Side-chain swaps in an antibody Fv modelled against Bacillus cereus phosphoribosyl-ATP pyrophosphatase

Target sequence: MENTFKLLFETIEERKRNPLPESYTNYLFSKGEDKILKKIGEECTEVIIASKNNDKEELVKEMVDVLYHCFVLLAEKNIPLEDIMEEVTERNGKLSRVGDRREIDTL

Starting Fv: VH: QVQLVQSGAEVKKPGASVKVSCKAFGYTEKFSLYHWVRQAPGQGLEWVGWILLDDGDTNYAQKFQGRVTMTRDTSISTAYMELSRLRSDDTAVYYCARGDNSWDSPFRMKYWGQGTMVTVSS VL: DIQMTQSPSSVSASVGDRVTIACRASQSIGNNLNWYQQRPGKAPQLLIYAASNLQSGVPSRFSGSGSGTDFTLTINSLQPEDFATYYCQQSTLDSSTFGGGTKLEIK

The site comprised the target's L20 to S23 loop and nearby helices. Initially, heavy W103 lay against target L8, Y24, V64 and Y68, while heavy K30 formed salt bridges with target E43, E62 and D65. Antibody residues are marked heavy or light, unmarked residues belong to the target, and numbering is sequential along each chain. All structures and binding effects were computed, not measured.

Each candidate was built on the template, the best design so far. The first was heavy F107R + light N32V + light T92N + light L93R. Heavy F107 had touched E22, light N32 P21, and light L93 Y27; light T92 had no steady partner. According to the prediction, this variant bound about as well as the template, which was retained. Heavy R107 hydrogen-bonded to the loop backbone, but light R93 left Y27 and salt bridges to R15 and D65 disappeared, so gains and losses may have cancelled.

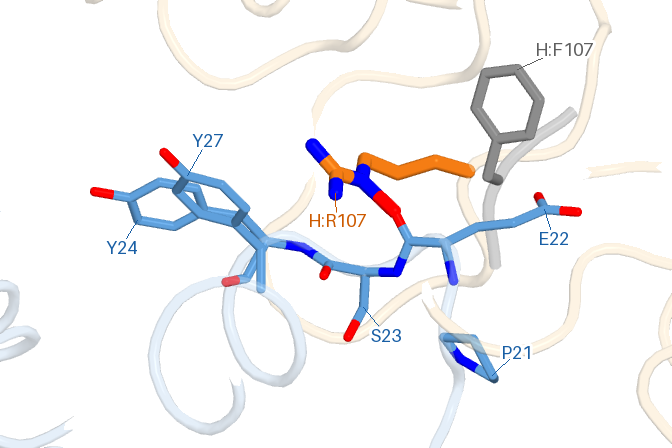
Heavy F107R near target P21, E22, S23, Y24 and Y27, with the old side chain gray, the new orange and the target blue. Only one of the repeated predictions is pictured each time, with dashes for its possible hydrogen bonds; a bond that most other predictions lack is treated as absent in the text.

Heavy K30N + heavy F31Y + heavy W103L replaced the bridging lysine, a ring against Y24, D65 and H69, and the packed tryptophan. Computed scoring placed it far below the template. No reliable pose emerged, although losing both the positive charge and the large indole ring was a plausible cause.

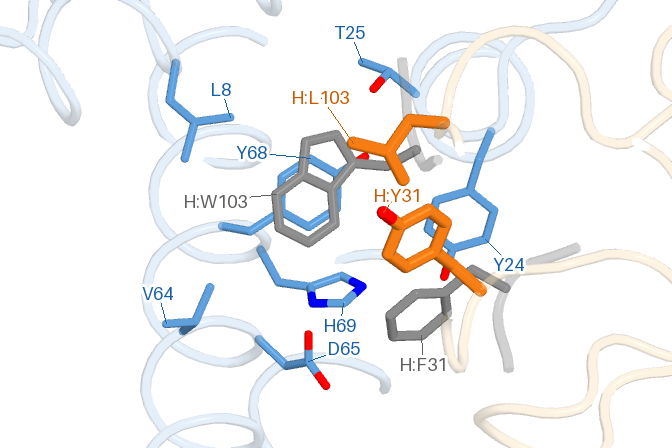
Heavy W103L and heavy F31Y with target L8, Y24, V64, D65, Y68 and H69.

Heavy P106W changed a CDR-H3 proline that lacked steady target contact. The call was that predicted binding rose, and this candidate became the template. The tryptophan rested against Y24 and Y27, and its backbone hydrogen-bonded to that of E22. Proline restricts the backbone and has no amide hydrogen, so its removal may have mattered more than the added ring.

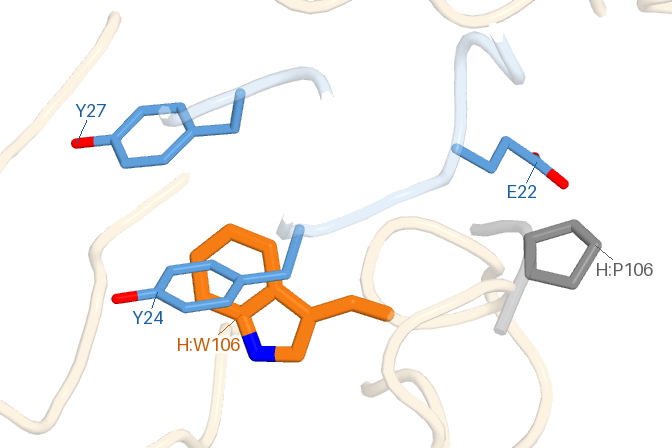
Heavy P106W beside target E22, Y24 and Y27, with the old binder laid onto the new pose.

In heavy D57I + heavy D104Y + light S91K, the first aspartate had hydrogen-bonded to Y27, the second had paired with R15 and touched L20, and the serine had grazed P21 and E22. In the model, the swaps appeared to compromise binding. Light K91 gained a salt bridge to E22, but heavy Y104 merely lay against T11 and R15, and heavy I57 hardly reached the target. The lost polar bonds possibly outweighed the new one.

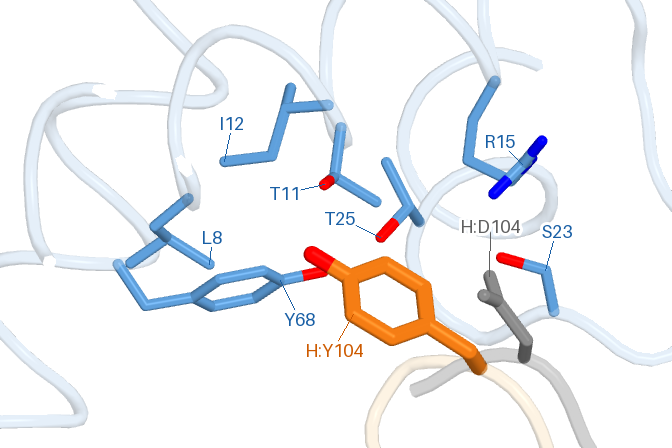
Heavy D104Y among target L8, T11, I12, R15, S23, T25 and Y68.

Heavy W103D + heavy F107V + light N34K replaced the tryptophan against L8, Y24 and Y68 and two residues adjoining E22. The prediction was that this variant probably bound worse than the template. The pose shifted, with heavy D103 pairing with R15 and light K34 with E22. These salt bridges may not have repaid the lost aromatic packing.

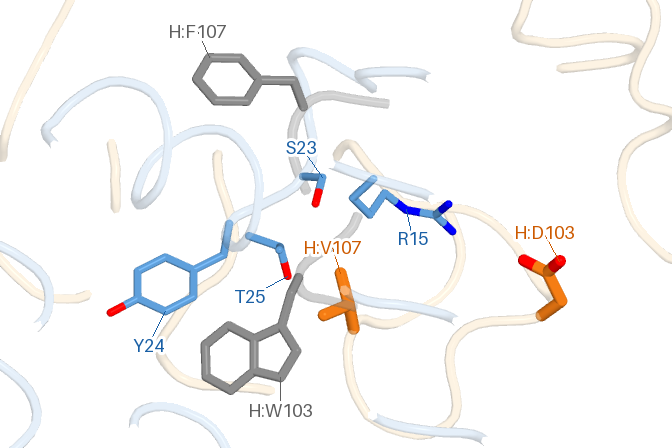
Heavy W103D and heavy F107V near target R15, S23, Y24 and T25, with the old binder superposed on the new pose.

Heavy D55R + heavy W103V + heavy D104Y + light N32R altered the partners of K35, the L8 and Y68 patch, R15 and P21, respectively. Scoring put its predicted binding far below the template's. The complex could not be modelled confidently; a smaller hydrophobic anchor and repulsion between arginine and K35 were possible causes.

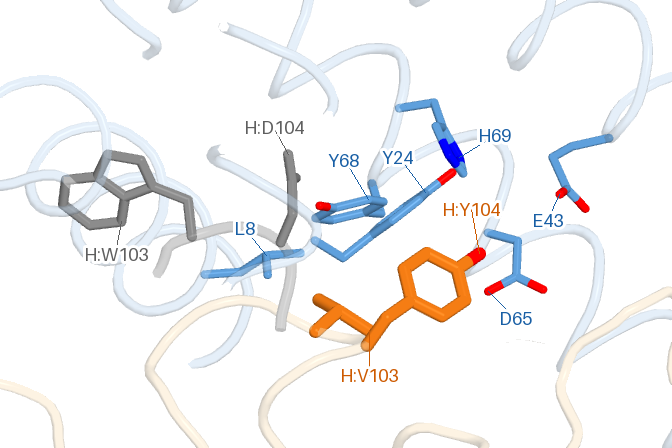
Heavy D104Y and heavy W103V with target L8, Y24, E43, D65, Y68 and H69, the old binder overlaid on the new pose.

Next came heavy K30H + heavy W50T + heavy D54Y + heavy F107L. The old residues had met, in order, the acidic cluster around E62, Y27, K39 and E22. The computed call was that binding fell sharply. The pose was uncertain, and no single swap could be blamed.

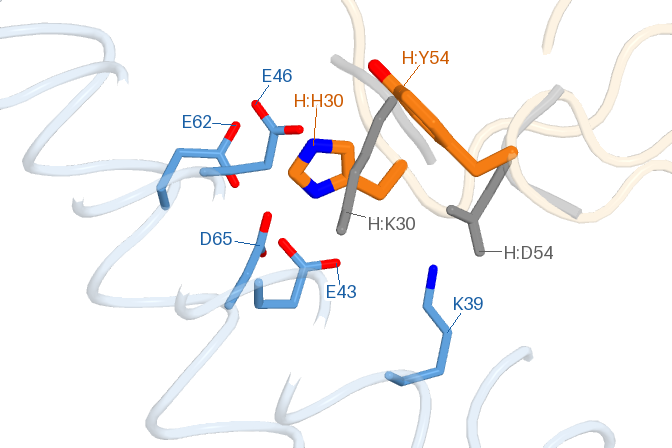
Heavy K30H and heavy D54Y near target K39, E43, E46, E62 and D65, with the old binder laid onto the new pose.

Light N32Y enlarged a CDR-L1 residue resting on P21. In the calculation, it appeared neutral, and the template stayed. The tyrosine also reached L20, while heavy W50 lost contact with Y27, suggesting little net value in extra bulk here.

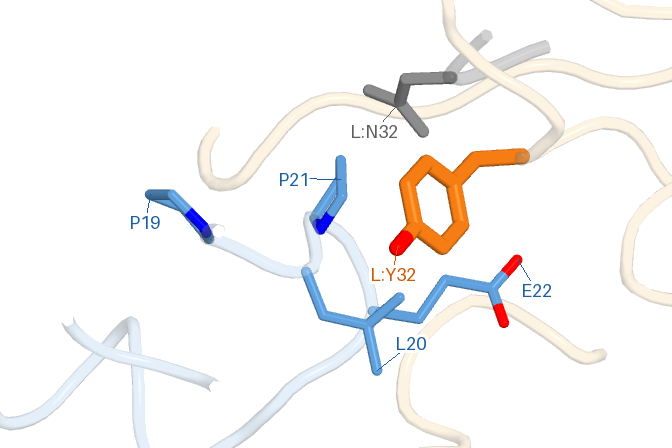
Light N32Y beside target P19, L20, P21 and E22.

Heavy R108N replaced a CDR-H3 arginine that lay against E22 and formed a salt bridge with it. According to the prediction, the variant bound worse than the template. Asparagine still touched E22 but could not pair with its charge, so this lone swap pointed to the salt bridge as useful.

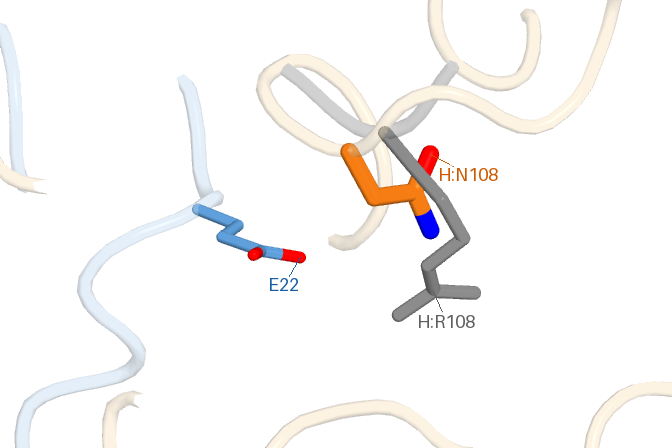
Heavy R108N beside target E22.

Heavy D104Y + heavy S105K + heavy R108N changed the partner of R15, a serine grazing E22, and the same arginine. Computed scoring placed it below the template. No dependable pose was obtained, but the added lysine apparently failed to compensate for removing the residues that paired with R15 and E22.

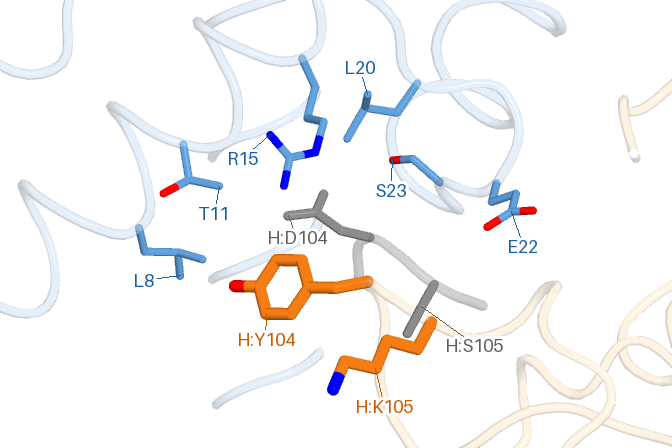
Heavy D104Y and heavy S105K with target L8, T11, R15, L20, E22 and S23.

In heavy Y34F + heavy L52I + heavy W106A, the tyrosine had lacked steady contact, the leucine had brushed Y27, and the tryptophan had lain against Y24 and Y27. The call was a large rise in predicted binding, and all three swaps entered the template. Heavy I52 settled against Y27, while heavy F34 remained without a partner. Heavy A106 kept the Y24 contact and the backbone bond to E22, supporting the idea that a large ring was unnecessary there. The gain could not be assigned to one swap.

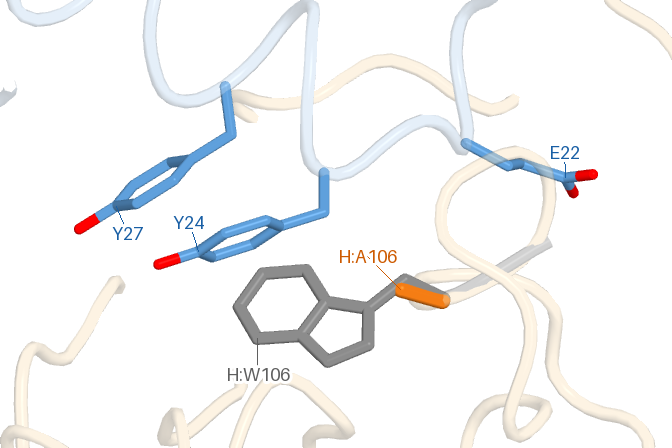
Heavy W106A near target E22, Y24 and Y27.

Heavy Y27E + light N32M + light Y49Q changed residues touching K61, P21 and, faintly, E22. In the model, the combination appeared neutral and was not kept. Light Q49, in the framework, hydrogen-bonded to E22 and light M32 stayed on P21, but heavy E27 lost K61, perhaps an even trade.

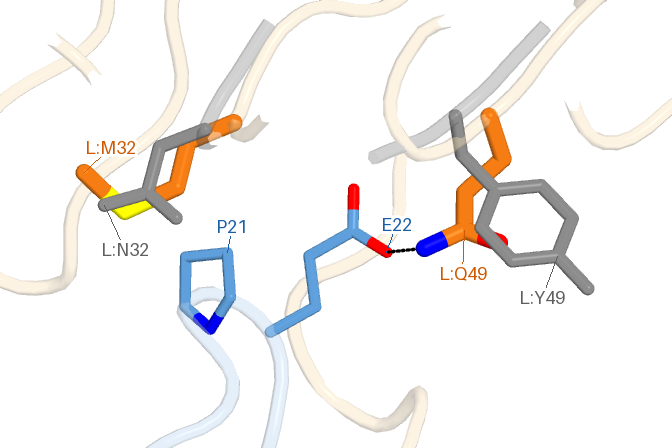
Light N32M and light Y49Q beside target P21 and E22.

Heavy F31I + heavy F107N + heavy R108I removed a ring on Y24, another spanning E22 to Y24 and Y27, and the arginine paired with E22. The variant was predicted to bind far worse than the template. Its placement was unreliable, but lost aromatic packing may have compounded the lost charge.

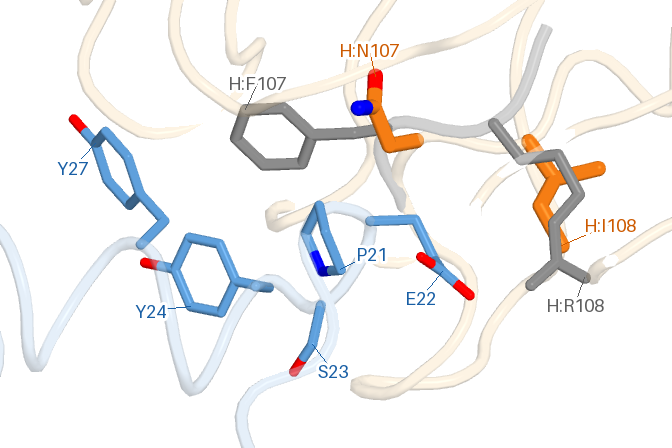
Heavy F107N and heavy R108I with target P21, E22, S23, Y24 and Y27.

In heavy E29P + heavy D100G + light S91N + light T92D, neither heavy residue had held a steady contact; both light residues had skimmed P21, and the serine also E22. Computed scoring placed it above the template, which it replaced. Light N91 hydrogen-bonded to E22 and light D92 lay against P21. Hydrogen bonds also appeared between the light L93 and P21 backbones and between heavy D104 and S23. A closer fit around the loop was a likely reason, although the heavy swaps could have acted indirectly.

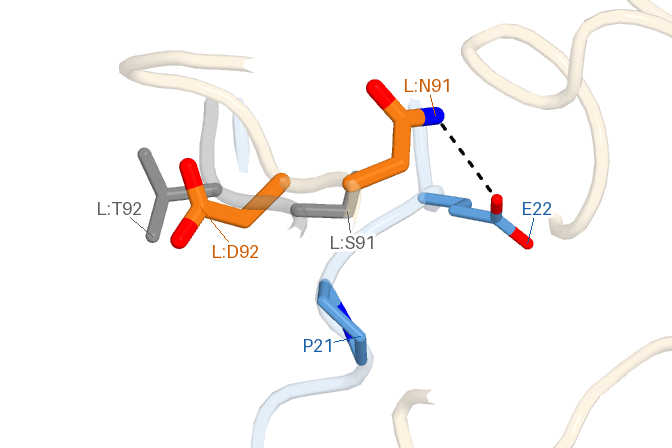
Light S91N and light T92D beside target P21 and E22.

That candidate was the best overall and was predicted to bind far better than the start. It carried heavy E29P, Y34F, L52I, D100G and P106A, with light S91N and T92D.

Final Fv: VH: QVQLVQSGAEVKKPGASVKVSCKAFGYTPKFSLFHWVRQAPGQGLEWVGWIILDDGDTNYAQKFQGRVTMTRDTSISTAYMELSRLRSDDTAVYYCARGGNSWDSAFRMKYWGQGTMVTVSS VL: DIQMTQSPSSVSASVGDRVTIACRASQSIGNNLNWYQQRPGKAPQLLIYAASNLQSGVPSRFSGSGSGTDFTLTINSLQPEDFATYYCQQNDLDSSTFGGGTKLEIK

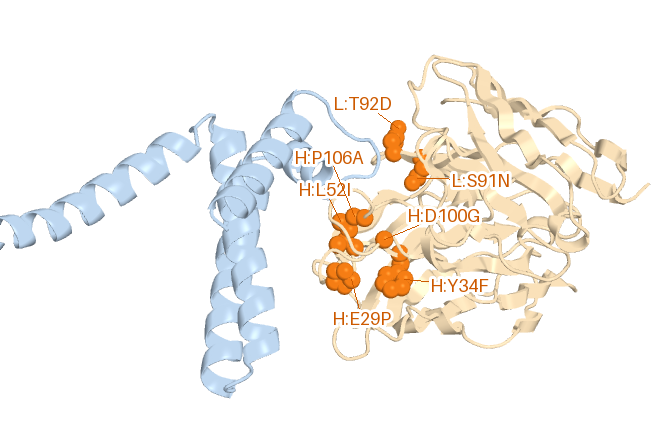
The final complex, with the target pale blue, the binder pale orange and side chains that differ from the start as orange spheres.

The predictions favored a binder that surrounded the target loop at P21 and E22. This meant a positive side chain at heavy 108 and a non-proline residue at heavy 106, where alanine sufficed for the backbone bond; both positions had support from single swaps. Neutral hydrogen-bonding side chains at light 34 and 91 completed the fit, while light 32 tolerated varied replacements.

Combined swaps suggested, less directly, keeping tryptophan at heavy 103 against L8, V64 and Y68, and aromatic or branched hydrophobic residues at heavy 31, 50, 52 and 107 around Y24 and Y27. The favored charges were lysine at heavy 30 for the acidic cluster and aspartates at heavy 54, 55, 57 and 104 for K39, K35, K31 and R15, respectively. The predictions disfavored candidates that shrank heavy W103, neutralized heavy R108 or placed tyrosine at heavy 104, even where new salt bridges formed.